# Design review: a minibinder for a halobacterial DUF4288 protein

The site on this DUF4288 domain-containing protein from Halobacteria mixes hydrophobic and aromatic side chains with threonines and charged groups, spread over helices and a loop. A binder has to cover the nonpolar surface without stranding polar groups away from water or a bonding partner.

Target sequence: MGHRALVAYRRADRLFDLRYSHWGGQNLSLAAEISAESPLANGAIGADVLGDSIARERILPDFLDPCVHEMLYFVVPDREYAVTAYRVCWLEWGDGRDQGRGAIVETAVDDDRDVRTWFLATKTTLADVVEMGALSRRAAQAYLESRICENDGIVYTYGDPLETDSEYTPRPDSWLEDDSQRCGRNDENR

Starting binder: GIDPELKIKLEVILDIAEIDFDPAVIRPFIRMLRRRADNTDDGDDRRELRRTIRRLEDILERRQ

Modelled complex:
Amino acid sequence: MGHRALVAYRRADRLFDLRYSHWGGQNLSLAAEISAESPLANGAIGADVLGDSIARERILPDFLDPCVHEMLYFVVPDREYAVTAYRVCWLEWGDGRDQGRGAIVETAVDDDRDVRTWFLATKTTLADVVEMGALSRRAAQAYLESRICENDGIVYTYGDPLETDSEYTPRPDSWLEDDSQRCGRNDENR
Amino acid sequence: GIDPELKIKLEVILDIAEIDFDPAVIRPFIRMLRRRADNTDDGDDRRELRRTIRRLEDILERRQ
């Protein structure tokens, strides 16, 4: 099992070199480990470049697959390796490898739990509503996209990403599966 | 304090009911929420469930 992340390093020409982290999607610790002294976070980020000199507009549709990646990190080396982190959200209900809709939502250590809770609760409720026949999948997707955009998220259409040889089966929404303890605990009821 | 996940779920249900929720589906959903409210031990959660049921009933009346 992996918690895969796409890591985009901005070049001096403002194009991006894309790298991969097998475990960088588990939490936001990768953001703290990237630095000028350790640009690849002590090997947590693979040295192989998946795409070089990629325009920012191509990153999401061409390289970011919400059925594979749980996090997207932007790294700006000429700004002291400043890192911005995004949760990658799958906006479909069904099997995961077809072209479809994804989103990114900016996250940080202090609000990642809230982002996860919100998306889990919203998506599972919409799944129930669609299963009951009360709402079409298209309408549920439109609602979900609207709510993401209201919170400054970015919605995109993903296609087939750059193929990688991987032993891991893609699992959309896998970052939500680690939330079983959150579902079983309410901190407000202490 | 209510369960944060429950609060979000009920908010989504209310949003959908105001826009596109089929009245024929709303009634079974109300029954399910009543069952959950009757079987929930947490007083804050139960009150929020019952409040949501009343709001759904009001929406159902407007849509008839």

All structures and binding outcomes described here were computed, not measured. The binder had 64 residues, so every residue numbered above 100 belongs to the target. Each variant was made from the best design so far, called the parent sequence.

Initially, the binder's first helix laid Glu5, Ile8, Val12, Asp15 and Ile16 against the target. Its second helix placed Val25 on Ala134 and Phe29 on Met132.

## K9I+D15Q

Next to the parent sequence, the K9I+D15Q variant was predicted to bind far worse. In the first helix, Lys9 had grazed Ala121, Thr124 and Thr125, while Asp15 had hydrogen-bonded to Tyr143 and formed a salt bridge with Arg147. Both charges were removed, but the variant could not be placed reliably, leaving no contacts to explain the loss. It was discarded.

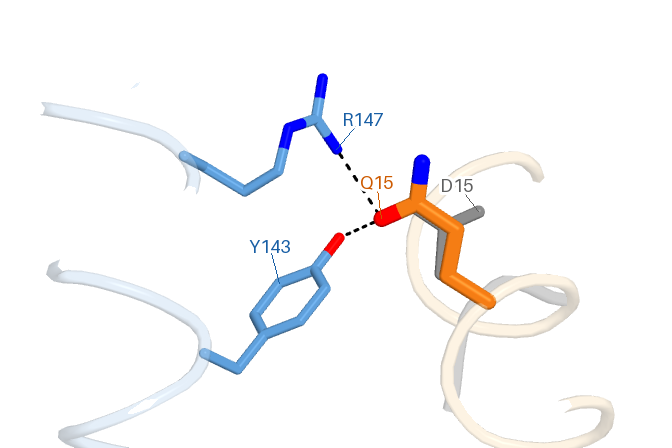
D15Q beside target Tyr143 and Arg147, with the old side chain gray, the new one orange and target residues blue. Each close-up shows one of several predicted models, with close polar atoms joined by dashes; the text follows the consensus of the predictions, so the two can differ.

## I16Y+D22F

The I16Y+D22F variant was expected to bind far more weakly and was dropped. Ile16 had rested against Leu135 and Tyr143, whereas Asp22, in a loop, had no lasting contact. No dependable binding arrangement emerged. Tyrosine may have been too bulky at position 16, although the loop substitution could also have been responsible.

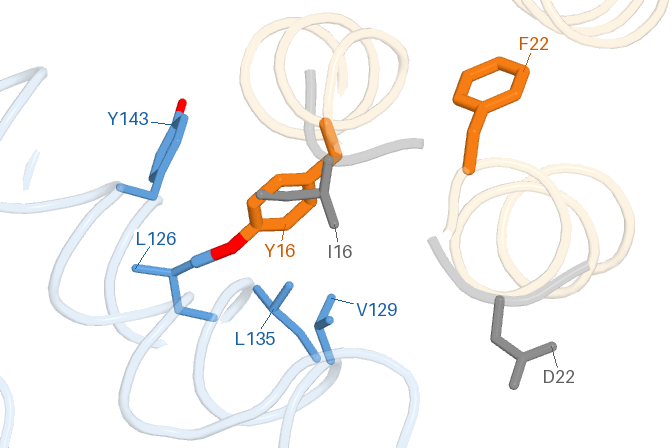
I16Y+D22F, with target Leu126, Val129, Leu135 and Tyr143.

## I2V+I19L+F21G+F29Y

The binder was altered by I2V+I19L+F21G+F29Y, and its predicted grip loosened. Tyr29 kept the Met132 contact and added Val129, Leu19 brushed Tyr143, and loop positions 2 and 21 stayed off the target. These contacts did not explain the decline, though glycine may have made the loop too flexible. The parent sequence stood.

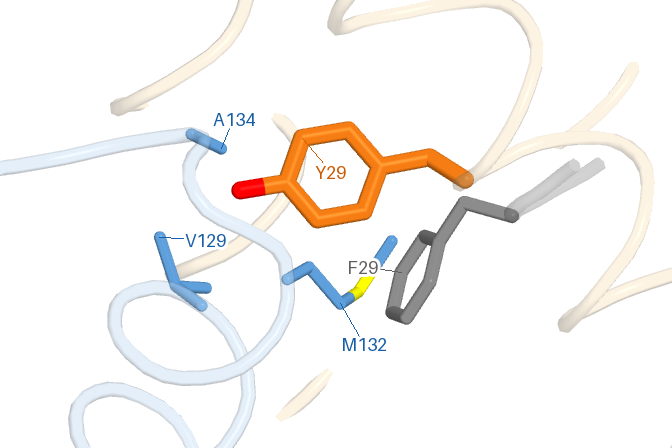
F29Y beside target Val129, Met132 and Ala134.

## K9V

Compared with the parent sequence, K9V bound worse in the prediction and was set aside. Of lysine's three light contacts, valine retained only Thr125, and Ile16 lost its packing against Tyr143. Valine branches close to the backbone, which helices tend to disfavor, so it may have disturbed the seating of the first helix.

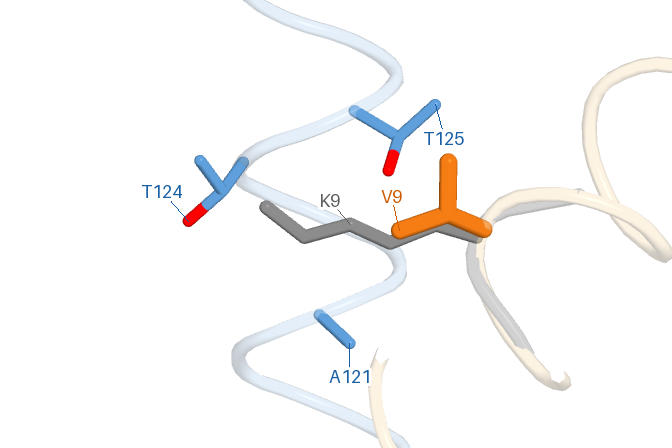
K9V beside target Ala121, Thr124 and Thr125.

## D20S

The D20S variant was predicted to bind better and became the parent sequence. Loop residue Asp20 had lain against Leu135, while serine made no persistent contact. Removing a carboxylate from beside a hydrophobic side chain plausibly spared the cost of stripping water from a charge.

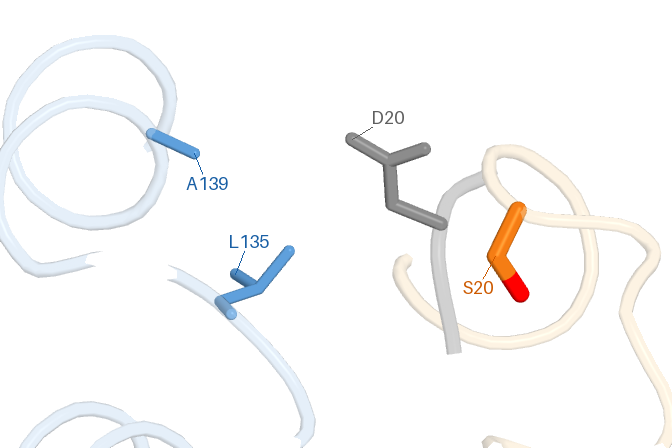
D20S near target Leu135 and Ala139.

## I2V

The substitution I2V left the modelled grip about as it was. Neither side chain engaged the target from this loop near the amino terminus, so losing one carbon presumably mattered little. Ile2 was retained.

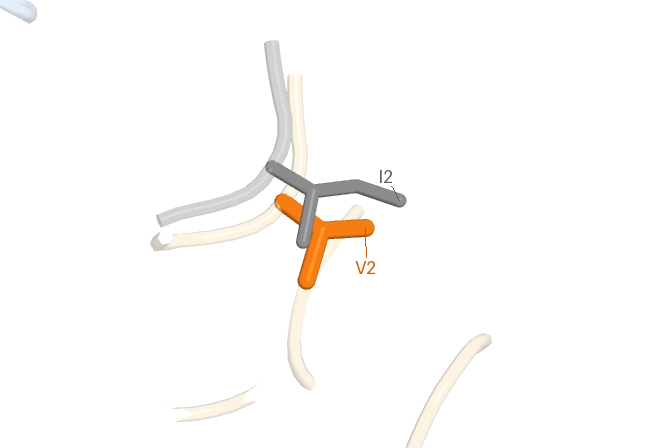
I2V, with no target residue close enough to draw.

## P28M+M32Y

Against the parent sequence, P28M+M32Y improved predicted binding. In the second helix, Pro28 had only skimmed Met132, whereas Met28 settled against Ala134. Tyr32 kept the packing that Met32 had made against Met132, and Phe29 gained Ala134. Replacing proline may have steadied the helix and extended its reach to the target loop, but neither substitution was tested alone. Both were carried forward.

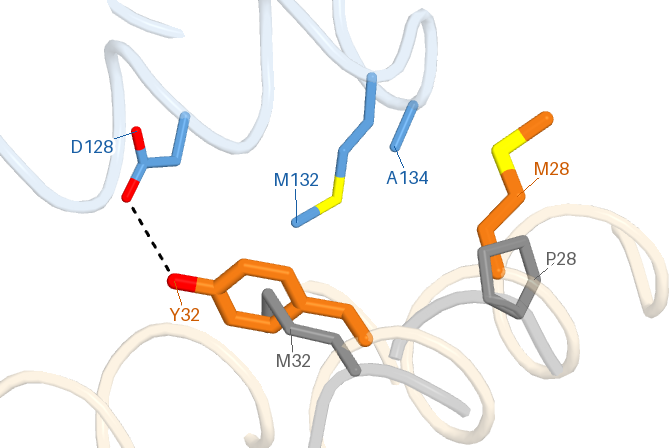
P28M+M32Y beside target Asp128, Met132 and Ala134.

## D15Q

The D15Q variant was expected to bind about as well as the parent sequence. Glutamine preserved the packing and hydrogen bond with Tyr143 and replaced the Arg147 salt bridge with a hydrogen bond. A negative charge therefore seemed dispensable when both target residues still had a polar partner. Asp15 stayed.

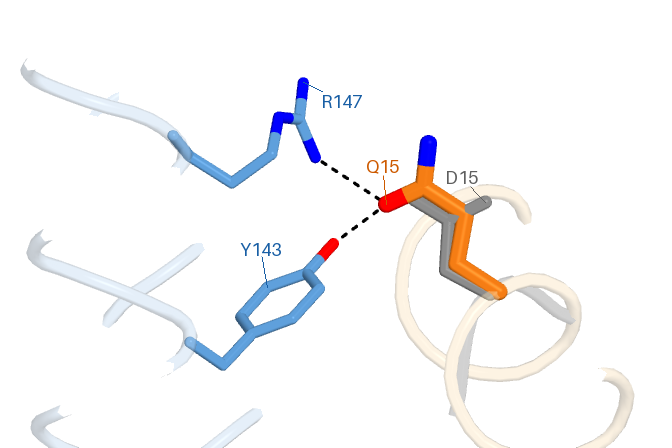
D15Q beside target Tyr143 and Arg147, with the old binder overlaid on the new pose.

## F29Y

With F29Y alone, the binder's computed grip loosened greatly. Phe29 had contacted Val129, Met132 and Ala134, and tyrosine kept only the first two. Met28 shifted from Ala134 to Met132, which Tyr32 no longer contacted. In this background, accommodating the hydroxyl apparently rearranged the second helix's packing, outweighing new contacts of Ile16 with Leu126 and Ile19 with Tyr143. The variant was rejected.

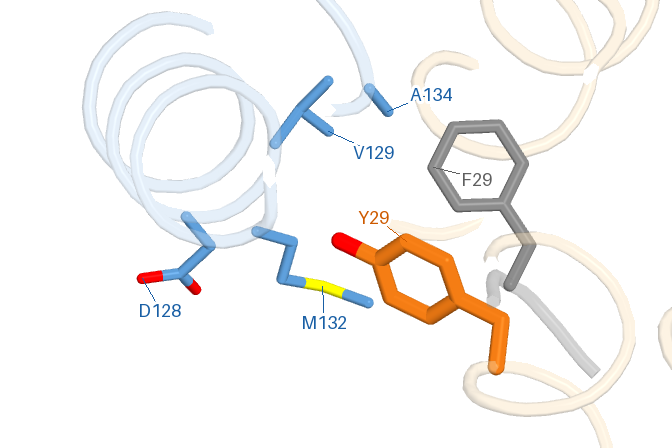
F29Y among target Asp128, Val129, Met132 and Ala134.

## K9T+D15Q+I16V+Y32W

Next to the parent sequence, K9T+D15Q+I16V+Y32W was predicted to bind far worse and was not kept. Lys9 had by then formed a salt bridge with Asp128, which Thr9 traded for a hydrogen bond to Thr125. Gln15 hydrogen-bonded to Tyr143 and Arg147, Val16 kept Leu135 and Trp32 kept Met132, but Met28 again slid from Ala134 to Met132. Branching at position 9 or reduced bulk at 16 could have contributed, though no single cause was isolated.

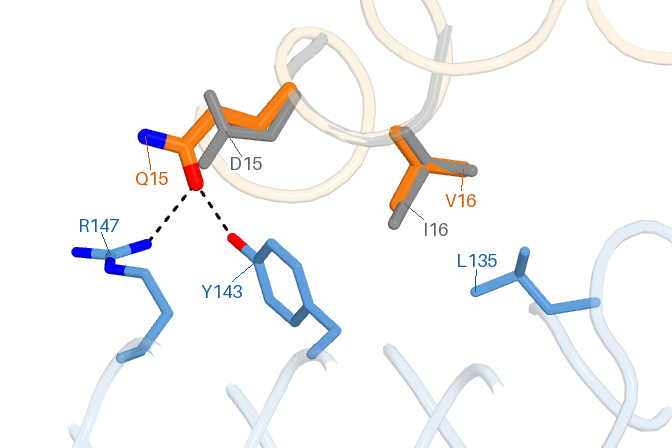
D15Q+I16V beside target Leu135, Tyr143 and Arg147.

## D15E

The D15E variant bound about equally well in the model, so the parent sequence was unchanged. Glutamate reproduced aspartate's interactions with Tyr143 and Arg147, suggesting room for a longer polar side chain. Elsewhere, Tyr32 gained packing against Asp128 and Val12 lost Leu126.

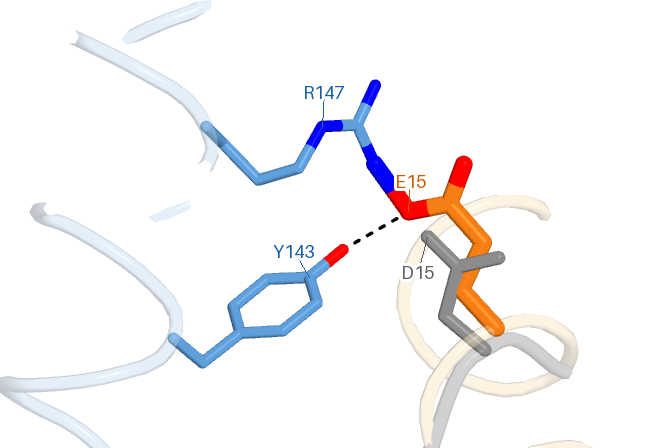
D15E beside target Tyr143 and Arg147.

## E5Y+D15I

Introducing E5Y+D15I weakened the predicted hold, and the pair was dropped. Glu5 had contacted Ala121 alone, while Tyr5 added Leu120, Arg182 and a hydrogen bond to Thr124. Ile15 still lay against Tyr143 but lost both the hydrogen bond and the Arg147 salt bridge. Those polar losses may have outweighed the extra contacts, although tyrosine's own effect remained unknown.

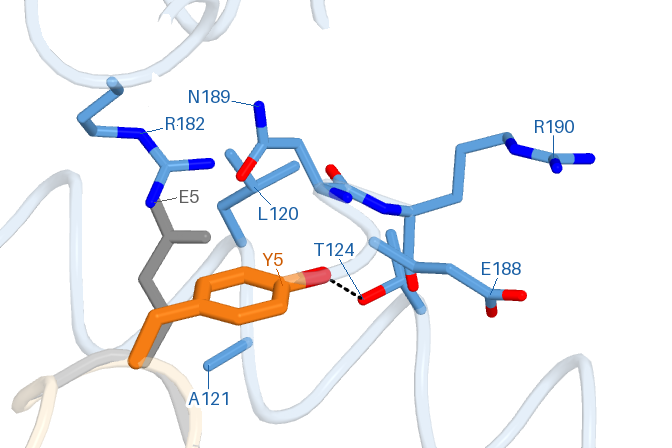
E5Y near target Leu120, Ala121, Thr124 and Arg182, with the old binder overlaid on the new pose.

## I16L

Relative to the parent sequence, I16L was computed to bind better and was adopted. Ile16 had been packing against Leu135 alone, whereas leucine also reached Val129 and Tyr143. The two residues are the same size, so branching farther from the backbone probably suited this hydrophobic patch. Meanwhile, Lys9 exchanged packing against Thr125 for a hydrogen bond to Thr124, Tyr32 gained Asp128 and Val12 lost Leu126.

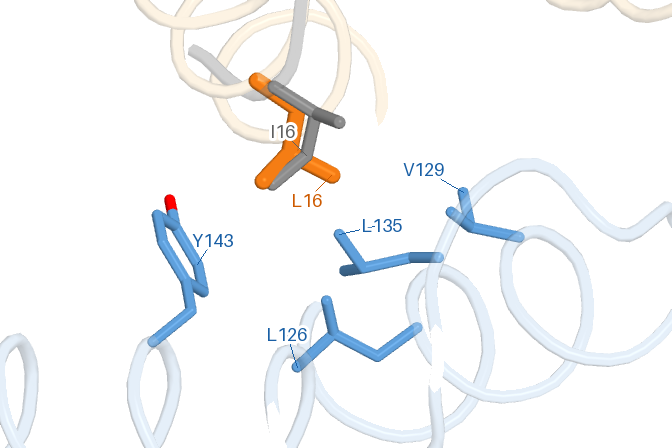
I16L among target Leu126, Val129, Leu135 and Tyr143.

## K9A+I19L+F29Y+R34Q

The K9A+I19L+F29Y+R34Q variant was predicted to bind better, and all four substitutions were kept. Ala9 sat against Thr125, giving up lysine's Ala121 contact and hydrogen bonds to Thr124 and Thr125. Tyr29 held Val129 and Ala134 but released Met132. Val12 regained Leu126 and Val25 lost Ala134, while positions 19 and 34 had no stable contact before or after.

Small, helix-favoring alanine may have helped the first helix settle, but no substitution could be credited individually. Since F29Y alone had been so costly in an earlier parent sequence, its effect likely depended on the surrounding residues.

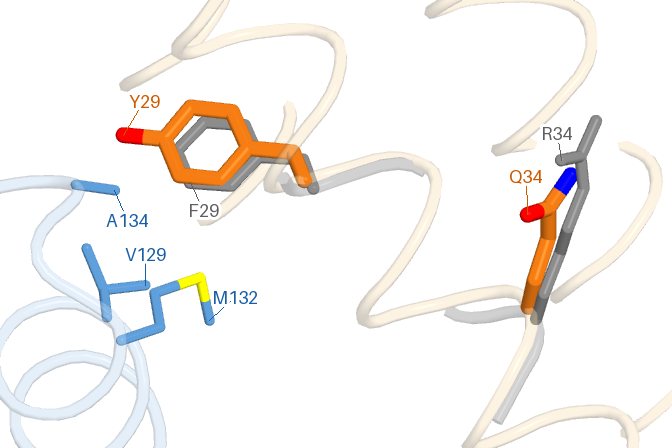
F29Y+R34Q, with target Val129, Met132 and Ala134.

## P4F+I13R+D15N+M28L

The binder was altered by P4F+I13R+D15N+M28L, and its expected grip loosened sharply. Previously, Pro4 had grazed Thr117, Ile13 had rested on Thr125, Asp15 had engaged Tyr143 and Arg147, and Met28 had spanned Met132, Gly133 and Ala134. Burying arginine at position 13 could have been costly, but without a trustworthy pose the cause remained open. The parent sequence was retained.

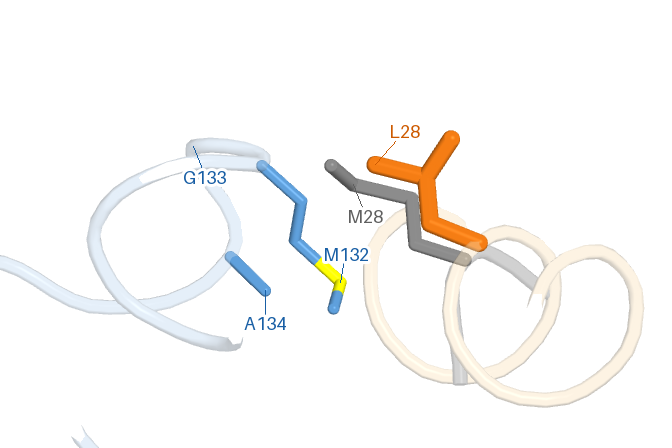
M28L beside target Met132, Gly133 and Ala134, with the variant overlaid on the earlier design's pose.

## The resulting design

The best design combined K9A+I16L+I19L+D20S+P28M+F29Y+M32Y+R34Q. It was predicted to bind far better than the starting binder, with a confidently modelled interface.

Final sequence: GIDPELKIALEVILDLAELSFDPAVIRMYIRYLQRRADNTDDGDDRRELRRTIRRLEDILERRQ

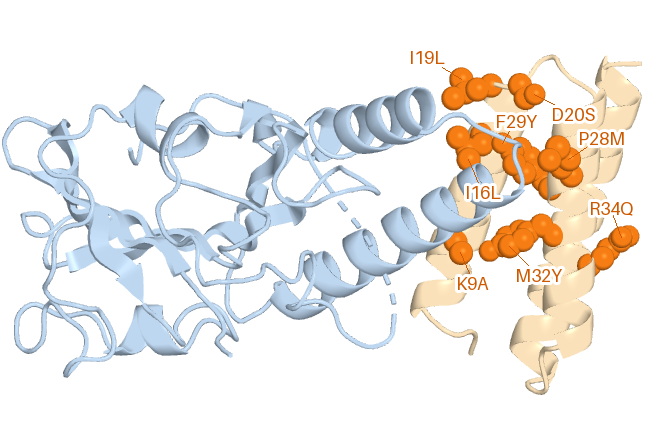
The final complex, with the target pale blue, the binder pale orange and side chains that differ from the start as orange spheres.

## What this target wants from a binder

The predictions favored an aliphatic face on the first helix: Ile8 against Thr117, Trp118 and Ala121; Val12 against Thr122, Thr125, Leu126 and Tyr143; and Leu16 against Val129, Leu135 and Tyr143. Ala9 and Ile13 also covered Thr125. Position 15 appeared to need a polar partner for Tyr143 and Arg147, with aspartate, glutamate and glutamine serving about equally.

On the second helix, the favored design placed Met28 across Met132, Gly133 and Ala134, an aromatic ring at 29 against Val129 and Ala134, and Tyr32 against Met132 with a hydrogen bond to Asp128.

The predictions argued against valine at 9, aspartate at 20 and assuming that tyrosine can replace Phe29 in any background. On the weaker evidence of combined substitutions, they also discouraged isoleucine or threonine at 9, a nonpolar residue at 15, and tyrosine or valine at 16.